A tryptophan sits on a loop of the methionine sulfoxide reductase MsrB, among the side chains that formed the binding site for this nanobody. The structures and every effect on binding described here came from a predictive model, so they are informed guesses and not measurements.

Target sequence: MSDETASKVQKSDQEWREQLTPEQYQVTRCGGTERAFTGPYWDNKKPGRYYCIGCGKLLFDSETKYDSGSGWPSFWAPVEQDAVSLAEDTSYGMHRIEVRCADCEAHLGHVFNDGPQPTGLRYCMNGTALSFEERDE

Starting nanobody: QVQLQESGGGLVQAGGSLRLSCAASGTTFPLGYMGWYRQAPGKERELVAGIFVDGDTLYADSVKSRFTISRDNAKNTVYLQMNSLKPEDTAVYYCAANRSKTDMNIYWGQGTQVTVSS

Predicted complex (target, then binder):
Amino acid sequence: MSDETASKVQKSDQEWREQLTPEQYQVTRCGGTERAFTGPYWDNKKPGRYYCIGCGKLLFDSETKYDSGSGWPSFWAPVEQDAVSLAEDTSYGMHRIEVRCADCEAHLGHVFNDGPQPTGLRYCMNGTALSFEERDE
Amino acid sequence: QVQLQESGGGLVQAGGSLRLSCAASGTTFPLGYMGWYRQAPGKERELVAGIFVDGDTLYADSVKSRFTISRDNAKNTVYLQMNSLKPEDTAVYYCAANRSKTDMNIYWGQGTQVTVSS
């Protein structure tokens, strides 16, 4: 498929800076990582849904969220495979797999193989890259 | 590859004290975060205490007046001084670390048993 831009959200750097707080911009557009235990949602146990802070795409549901002990919100799966995109990250001499929002390419975090069943995966996300909508029961 | 080795666990009477140690190897610089976690039978693993390379600390409410975390950055070693121990402190205590305080990769030790008898 050679349709390069049909489904992606595209904004200028200036537009992102106007929409996002400086912290959100540093994480989502510059690839930063918030300090463990300092960002939102690592201890959030409320049922609900997590969206990309940049474009509003639904990314994760609390049903896959678990306490990894890492100090970042962690999920064993996205809502669907195509919600995120994956890229190799060899920065700092480490081999890690970066997770980005599939629609706006926001940096979200990394995925690791030390997660729980059923997937064995830990999608470890910057809470600053997410917004949360609590589900009313 | 960062490796963590716990020591100092054992059997102690209620009201007693123990000091846990966790030495890190496989790195040439101080780890950005080191912490202690515990898991009792039938319960989920829980954070006990953590300490960042700059000295900032955090504690679970259940332990913060009784336990003290400290670190020696030159030895890449973290300590947990546990005073006024209670039977409910009985658990396997795990050391964990991140390479830097923004690195989401976690290194875990094998655990050391602490048993507090009444």
């Amino acid at each position: 498929m050679s349709d390069e831009t049909a489904s992606k959200v595209q904004k200028s750097d200036q537009e992102w800076r106007e929409q996002l707080t400086p912290e959100q911009y540093q994480v989502t557009r510059c690839g930063g990582t918030e300090r463990a235990f300092t960002g939102p949602y690592w201890d959030n146990k409320k049922p609900g849904r997590y969206y990309c802070i940049g474009c509003g795409k639904l990314l994760f549901d609390s049903e896959t969220k678990y306490d990894s002990g890492s100090g970042w919100p962690s999920f064993w799966a996205p809502v669907e495979q195509d919600a995120v995109s994956l890229a190799e990250d060899t920065s700092y001499g480490m081999h890690r797999i970066e997770v980005r929002c599939a629609d706006c390419e926001a940096h979200l975090g990394h995925v690791f193989n030390d997660g729980p069943q059923p997937t064995g995966l830990r999608y470890c996300m910057n809470g600053t890259a997410l917004s949360f909508e609590e589900r009313d029961e | 590859q960062v490796q963590l080795q716990e020591s100092g666990g054992g059997l102690v009477q209620a009201g007693g004290s123990l000091r846990l140690s966790c030495a890190a190897s496989g790195t040439t610089f101080p780890l950005g975060y080191m912490g202690w976690y515990r898991q009792a039978p039938g319960k989920e693993r829980e954070l006990v205490a953590g300490i960042f390379v700059d000295g900032d600390t955090l504690y679970a409410d259940s332990v913060k007046s009784r336990f003290t975390i400290s670190r020696d950055n030159a030895k890449n070693t973290v300590y947990l001084q546990m005073n006024s121990l209670k039977p409910e402190d009985t658990a396997v205590y795990y050391c964990a670390a991140n390479r830097s305080k923004t690195d989401m990769n976690i290194y875990w030790g094998q655990g050391t048993q602490v048993t507090v008898s009444s």

Residues are numbered sequentially along each chain, not by an antibody scheme, and all substitutions were in the binder. At the start, its CDR3 residue Met104 lay against the target's Trp72, while CDR2 faced the target's Arg35 and Phe37. Each design was compared with the baseline, the best design up to that point.

D56T in CDR2, with R99K and D103Q in CDR3, was predicted to be strongly deleterious. The binder's Asp56 and Asp103 had formed salt bridges with the target's Arg35 and Arg96, and its Arg99 had grazed target Met94. Removing both acids may have mattered, but the variant could not be placed reliably and no single substitution could be blamed.

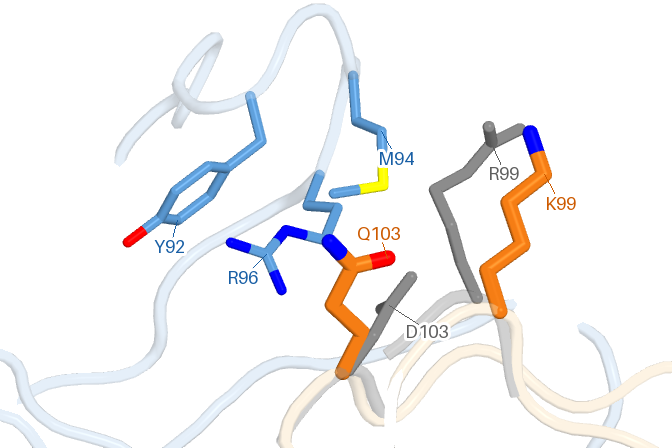
D103Q and R99K near target Tyr92, Met94 and Arg96, with old side chains gray, new ones orange and target residues blue. Each close-up shows one of several predicted models, with close polar atoms joined by dashes; only those that persist from model to model count as bonds in the text.

R99M alone was predicted to be neutral. Arginine had only brushed the target's Met94, and methionine made no lasting contact, suggesting that this positive charge contributed little. The baseline stayed as it was.

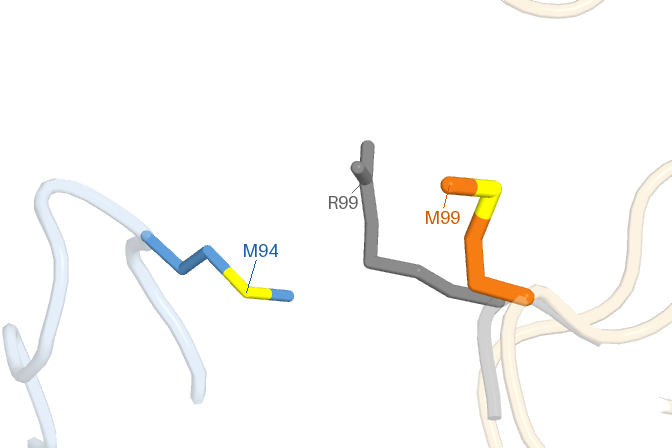
R99M beside target Met94.

D103I gave a better predicted binder and became the baseline. It traded the salt bridge with target Arg96 for nonpolar packing on target Met94. In the binder's framework, Arg45 gained a hydrogen bond to the backbone of target Ser68, and Trp108 met target Gly69. The benefit could have come from the local packing or from this wider adjustment.

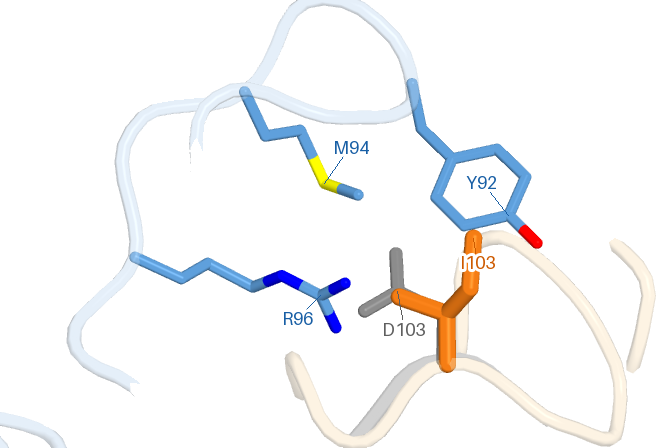
D103I with target Tyr92, Met94 and Arg96.

K101S with N105S, both in CDR3, was superior by the score and was carried forward. The binder's Lys101 had held its positive charge close to the target's Arg35. Serine removed that likely repulsion and kept the backbone hydrogen bond to target Ala36. Binder Ser105 only skimmed target Phe112, where asparagine had packed, and the binder's Arg45 lost its hydrogen bond. Charge relief was a plausible explanation, though neither substitution was tested alone.

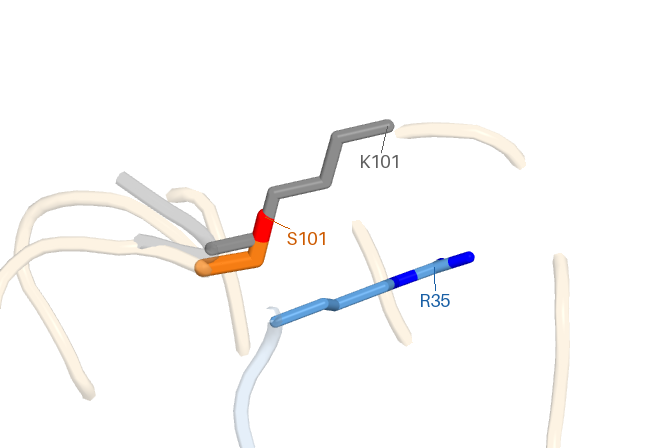
K101S beside target Arg35.

I103V left the score essentially unchanged and was not kept. Valine, one carbon smaller, still rested on the target's Met94, so the extra bulk seemed unnecessary.

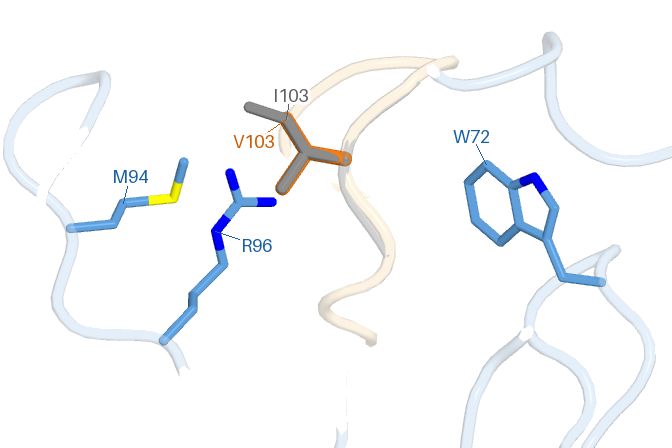
I103V with target Trp72, Met94 and Arg96.

F52R and D56S in CDR2, with T102S in CDR3, produced a far poorer predicted binder. The binder's Phe52 had packed on target Arg35, Asp56 had paired with its charge, and Thr102 had touched target Thr33. Adding a positive charge while removing an acid probably made CDR2 a bad partner for that arginine, but no trustworthy pose emerged to support this.

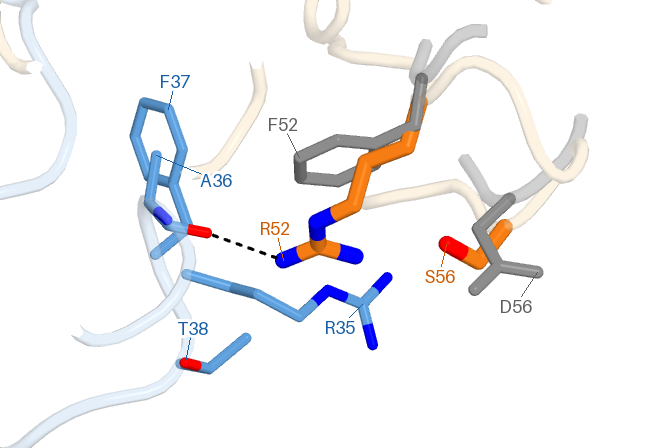
F52R and D56S near target Arg35, Ala36, Phe37 and Thr38.

D54E and D56E in CDR2, with N98L in CDR3, were predicted to be beneficial and formed the next baseline. Both longer acids kept their salt bridges to target Arg35. Position 98 exchanged a hydrogen bond to the backbone of target Ser70 for packing on target Trp72, whose ring suits a nonpolar neighbor. Binder Arg99 gained a hydrogen bond to the backbone of target Tyr92, while some packing on target Trp42 and Gly69 was lost. The credit belonged to the set as a whole.

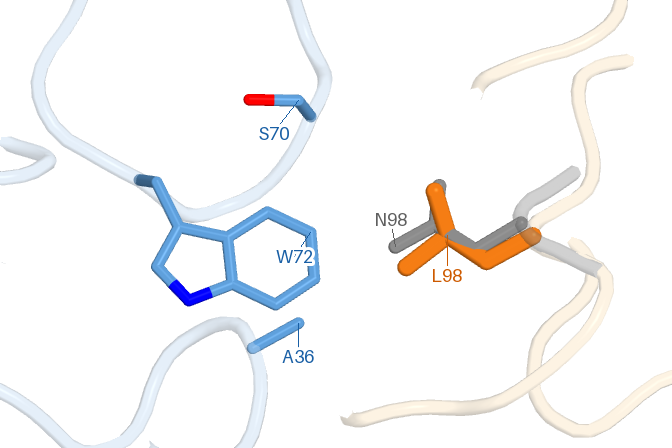
N98L with target Ala36, Ser70 and Trp72.

E56N, L98P and I106L together were far inferior by the score. They altered residues that had bridged to the target's Arg35 and packed on its Trp72 and Ser70, respectively. The lost charge or a proline constraining CDR3 could have been responsible, but the modelled pose was too uncertain to say.

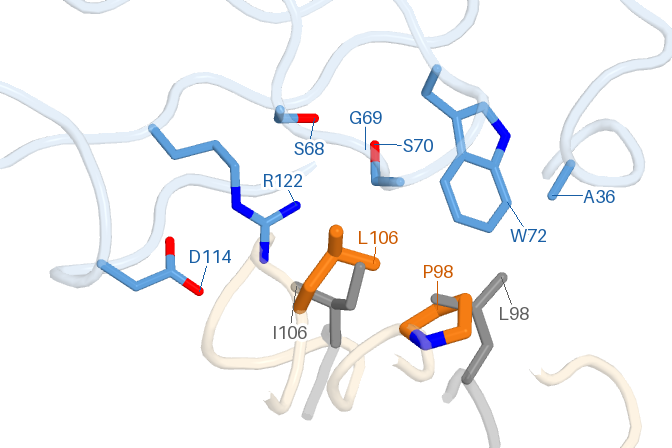
I106L and L98P, laid onto the earlier design's pose, near target Ala36, Ser68, Gly69, Ser70, Trp72, Asp114 and Arg122.

M104I was predicted to be deleterious. Methionine had nestled among the target's Thr33, Trp72, Gly109, Phe112, Cys124, Met125 and Asn126. Isoleucine no longer reached Gly109, Met125 or Asn126, and its backbone hydrogen bond went to target Arg96 instead of Arg122. A long, flexible side chain apparently filled this pocket better than a branched one, as might be expected of an enzyme that acts on oxidized methionine.

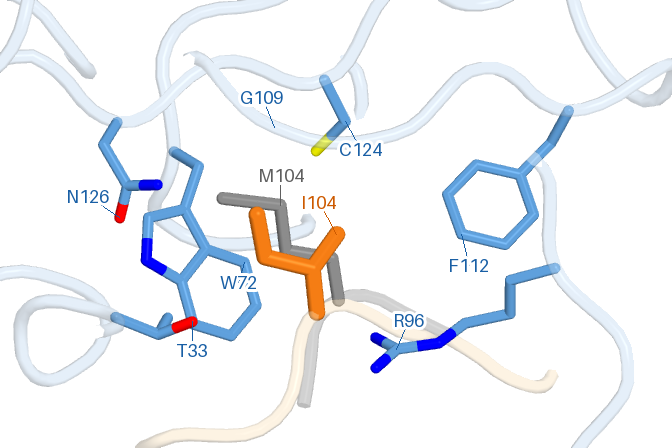
M104I among target Thr33, Trp72, Arg96, Gly109, Phe112, Cys124 and Asn126.

I106P, in CDR3, made a much poorer predicted binder. Proline still touched the target's Ser70, but binder Glu54 lost its salt bridge to target Arg35 and binder Arg99 its hydrogen bond to target Tyr92. The framework gained packing on target Phe37, Trp42 and Gly69. Such distant changes suggested that the rigid residue had shifted how the whole nanobody sat.

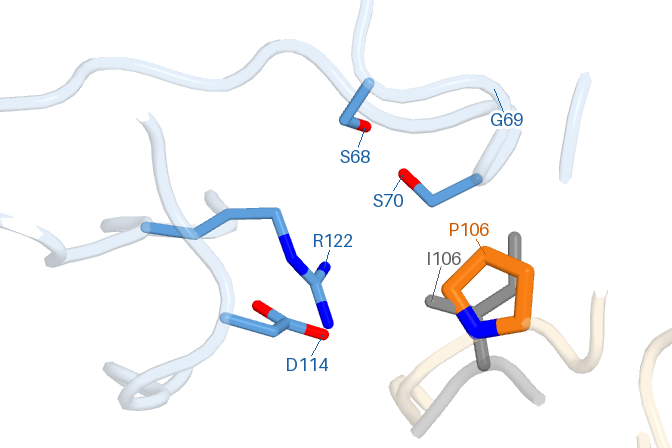
I106P with target Ser68, Gly69, Ser70, Asp114 and Arg122.

S101N with S105R was inferior by the score. Binder Asn101 kept the backbone bond to target Ala36 and added packing on target Arg35, while binder Arg105 packed on target Phe112. The extra contact did not explain the decline, though the new positive charge may have been unwelcome near the target's Arg96 and Arg122.

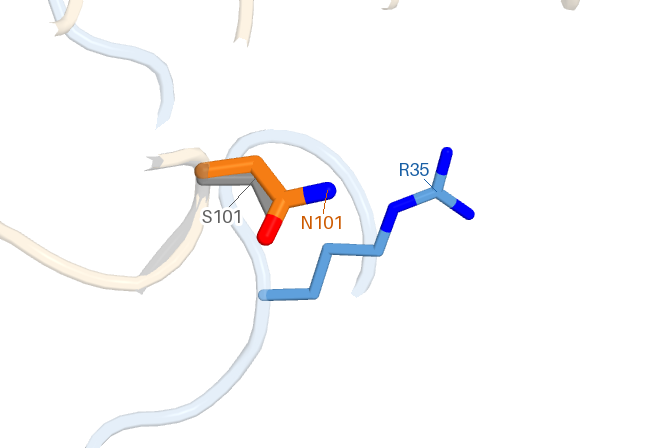
S101N beside target Arg35.

I103L with I106H was predicted to be strongly deleterious. Leucine kept packing on target Tyr92, lost target Met94 and made a backbone hydrogen bond to target Arg96. Histidine, where isoleucine had touched only target Ser70, also reached the target's Ser68 and Arg122 and hydrogen bonded to its Asp114. These richer contacts offered no clear reason for the drop.

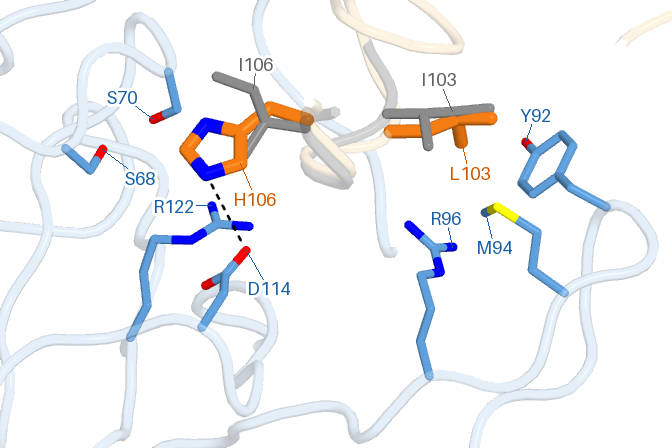
I106H and I103L near target Ser68, Ser70, Tyr92, Met94, Arg96, Asp114 and Arg122.

I103D, restoring the starting residue, was predicted to be neutral and was not adopted. Aspartate packed on target Met94 without regaining its salt bridge, and the binder's contacts with target Tyr92 were lost. The earlier advantage of isoleucine therefore seemed to depend on the surrounding sequence, and not on a fixed need for a nonpolar residue.

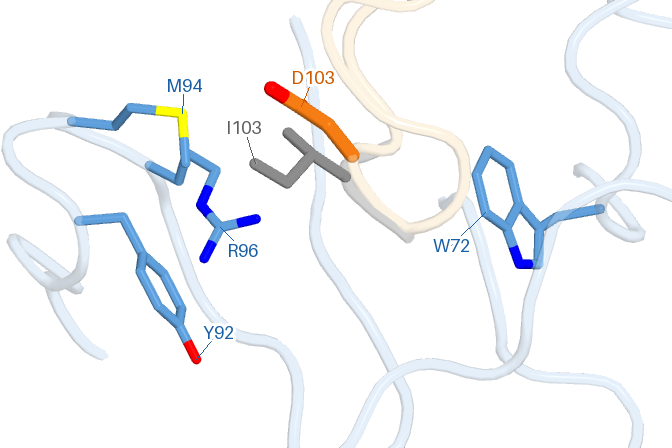
I103D with target Trp72, Tyr92, Met94 and Arg96.

L98F, T102R and S105Y, all in CDR3, yielded a poorer predicted binder. Phenylalanine spread beyond target Trp72 onto Ala36, Phe37 and Ser70. Arginine hydrogen bonded to the backbone of target Thr33 and lay against target Arg35, while tyrosine packed on target Met94 and Phe112. The backbone bond of binder Met104 moved from target Arg122 to Arg96, hinting that the added bulk had displaced the loop.

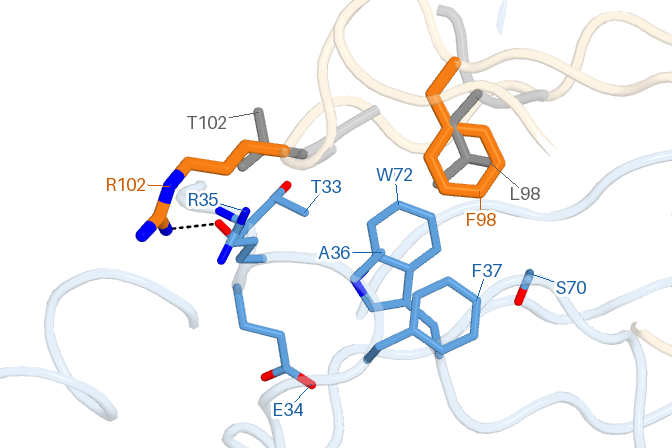
L98F and T102R near target Thr33, Glu34, Arg35, Ala36, Phe37, Ser70 and Trp72.

L58M in CDR2, with T102V and I106N, was far inferior by the score. Methionine still packed on target Phe37, and valine on target Thr33 and Arg35. Asparagine stayed on target Ser70 and added a hydrogen bond to target Arg122. The contacts left the loss unexplained, although replacing binder Ile106 had again accompanied a large drop.

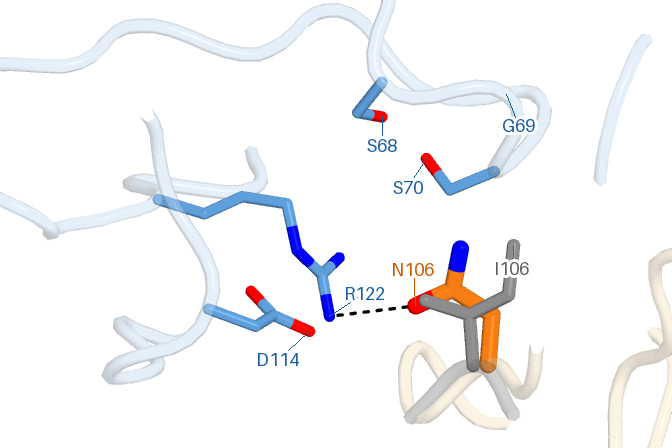
I106N with target Ser68, Gly69, Ser70, Asp114 and Arg122.

F52D was predicted to be highly deleterious. The ring had packed on the target's Arg35 and Phe37. Aspartate formed a salt bridge with Arg35, but binder Glu56 lost its own. The arginine was already flanked by acids, so the substitution probably gave up useful packing only to crowd negative charges together.

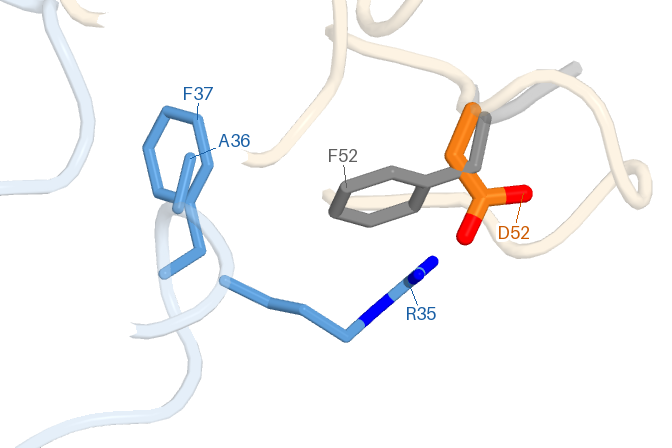
F52D with target Arg35, Ala36 and Phe37.

Y33I in CDR1, with F52Q and L58I, gave a far poorer predicted binder. Both isoleucines still packed on target Phe37, but glutamine hardly reached it or target Arg35. Binder Glu56 lost its salt bridge and binder Ile106 left target Ser70, while the framework made new contacts. Removing the aromatic rings plausibly loosened this side of the interface.

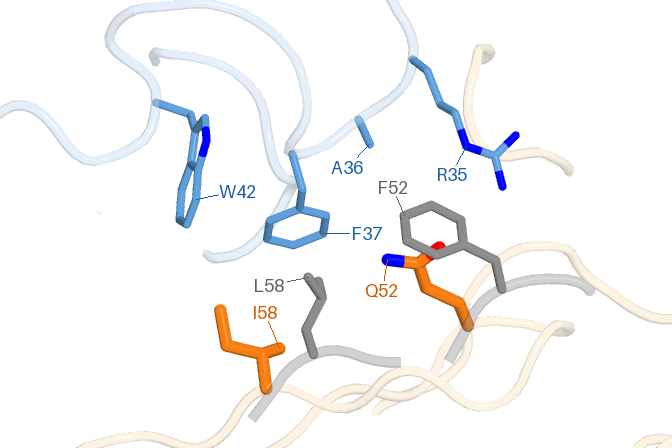
F52Q and L58I near target Arg35, Ala36, Phe37 and Trp42.

E54D with L98F was inferior by the score. The shorter acid kept its salt bridge to target Arg35, and phenylalanine again extended from target Trp72 to Ala36, Phe37 and Ser70. Both designs containing this ring fared worse, so it may have been too large, but it was never tested alone.

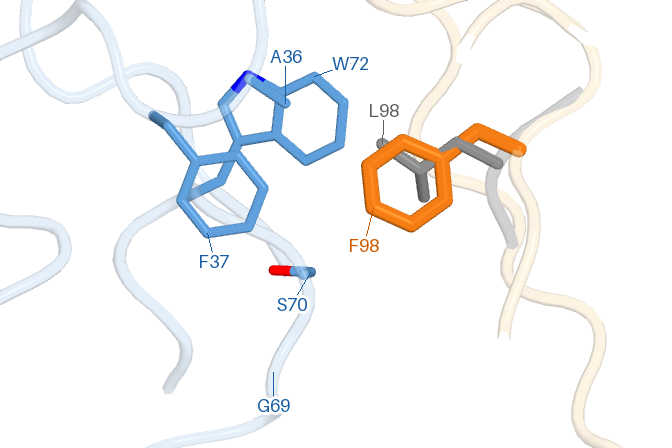
L98F with target Ala36, Phe37, Gly69, Ser70 and Trp72.

The best design overall carried D54E, D56E, N98L, K101S, D103I and N105S. It was a far better predicted binder than the start, with a confidently modelled interface.

Final nanobody: QVQLQESGGGLVQAGGSLRLSCAASGTTFPLGYMGWYRQAPGKERELVAGIFVEGETLYADSVKSRFTISRDNAKNTVYLQMNSLKPEDTAVYYCAALRSSTIMSIYWGQGTQVTVSS

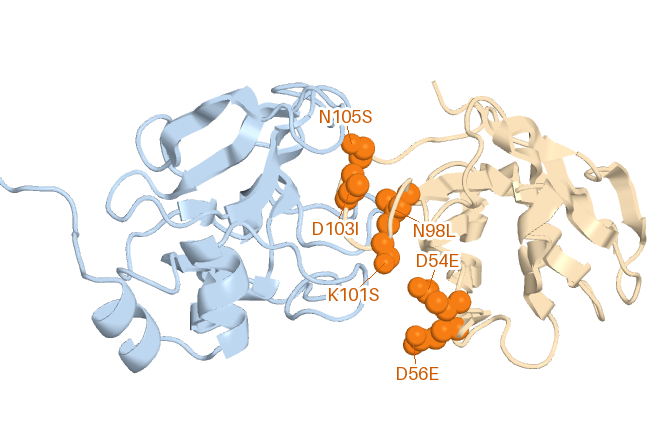
The final complex, target pale blue and binder pale orange, with side chains that differ from the start as orange spheres.

The predictions favored a binder that filled the pocket at the target's Trp72, Phe112 and Cys124 with methionine at position 104, with leucine at 98 also resting on Trp72. Around the target's Arg35 and Phe37, they favored an aromatic ring at 52 and acids at 54 and 56, with the binder's Tyr33 and Leu58 packing on Phe37. Isoleucine at 106, against target Ser70, was best left alone, since every design that replaced it fell sharply, although only proline was tested by itself. Small serines suited 101 and 105, at least as a pair, while 103 accepted isoleucine, valine or aspartate.

The predictions argued against a branched residue at 104, proline at 106 and an acid in place of the ring at 52. Less conclusively, they disfavored positive charge near the target's Arg35 and extra bulk in CDR3, where more contact often came with weaker predicted binding.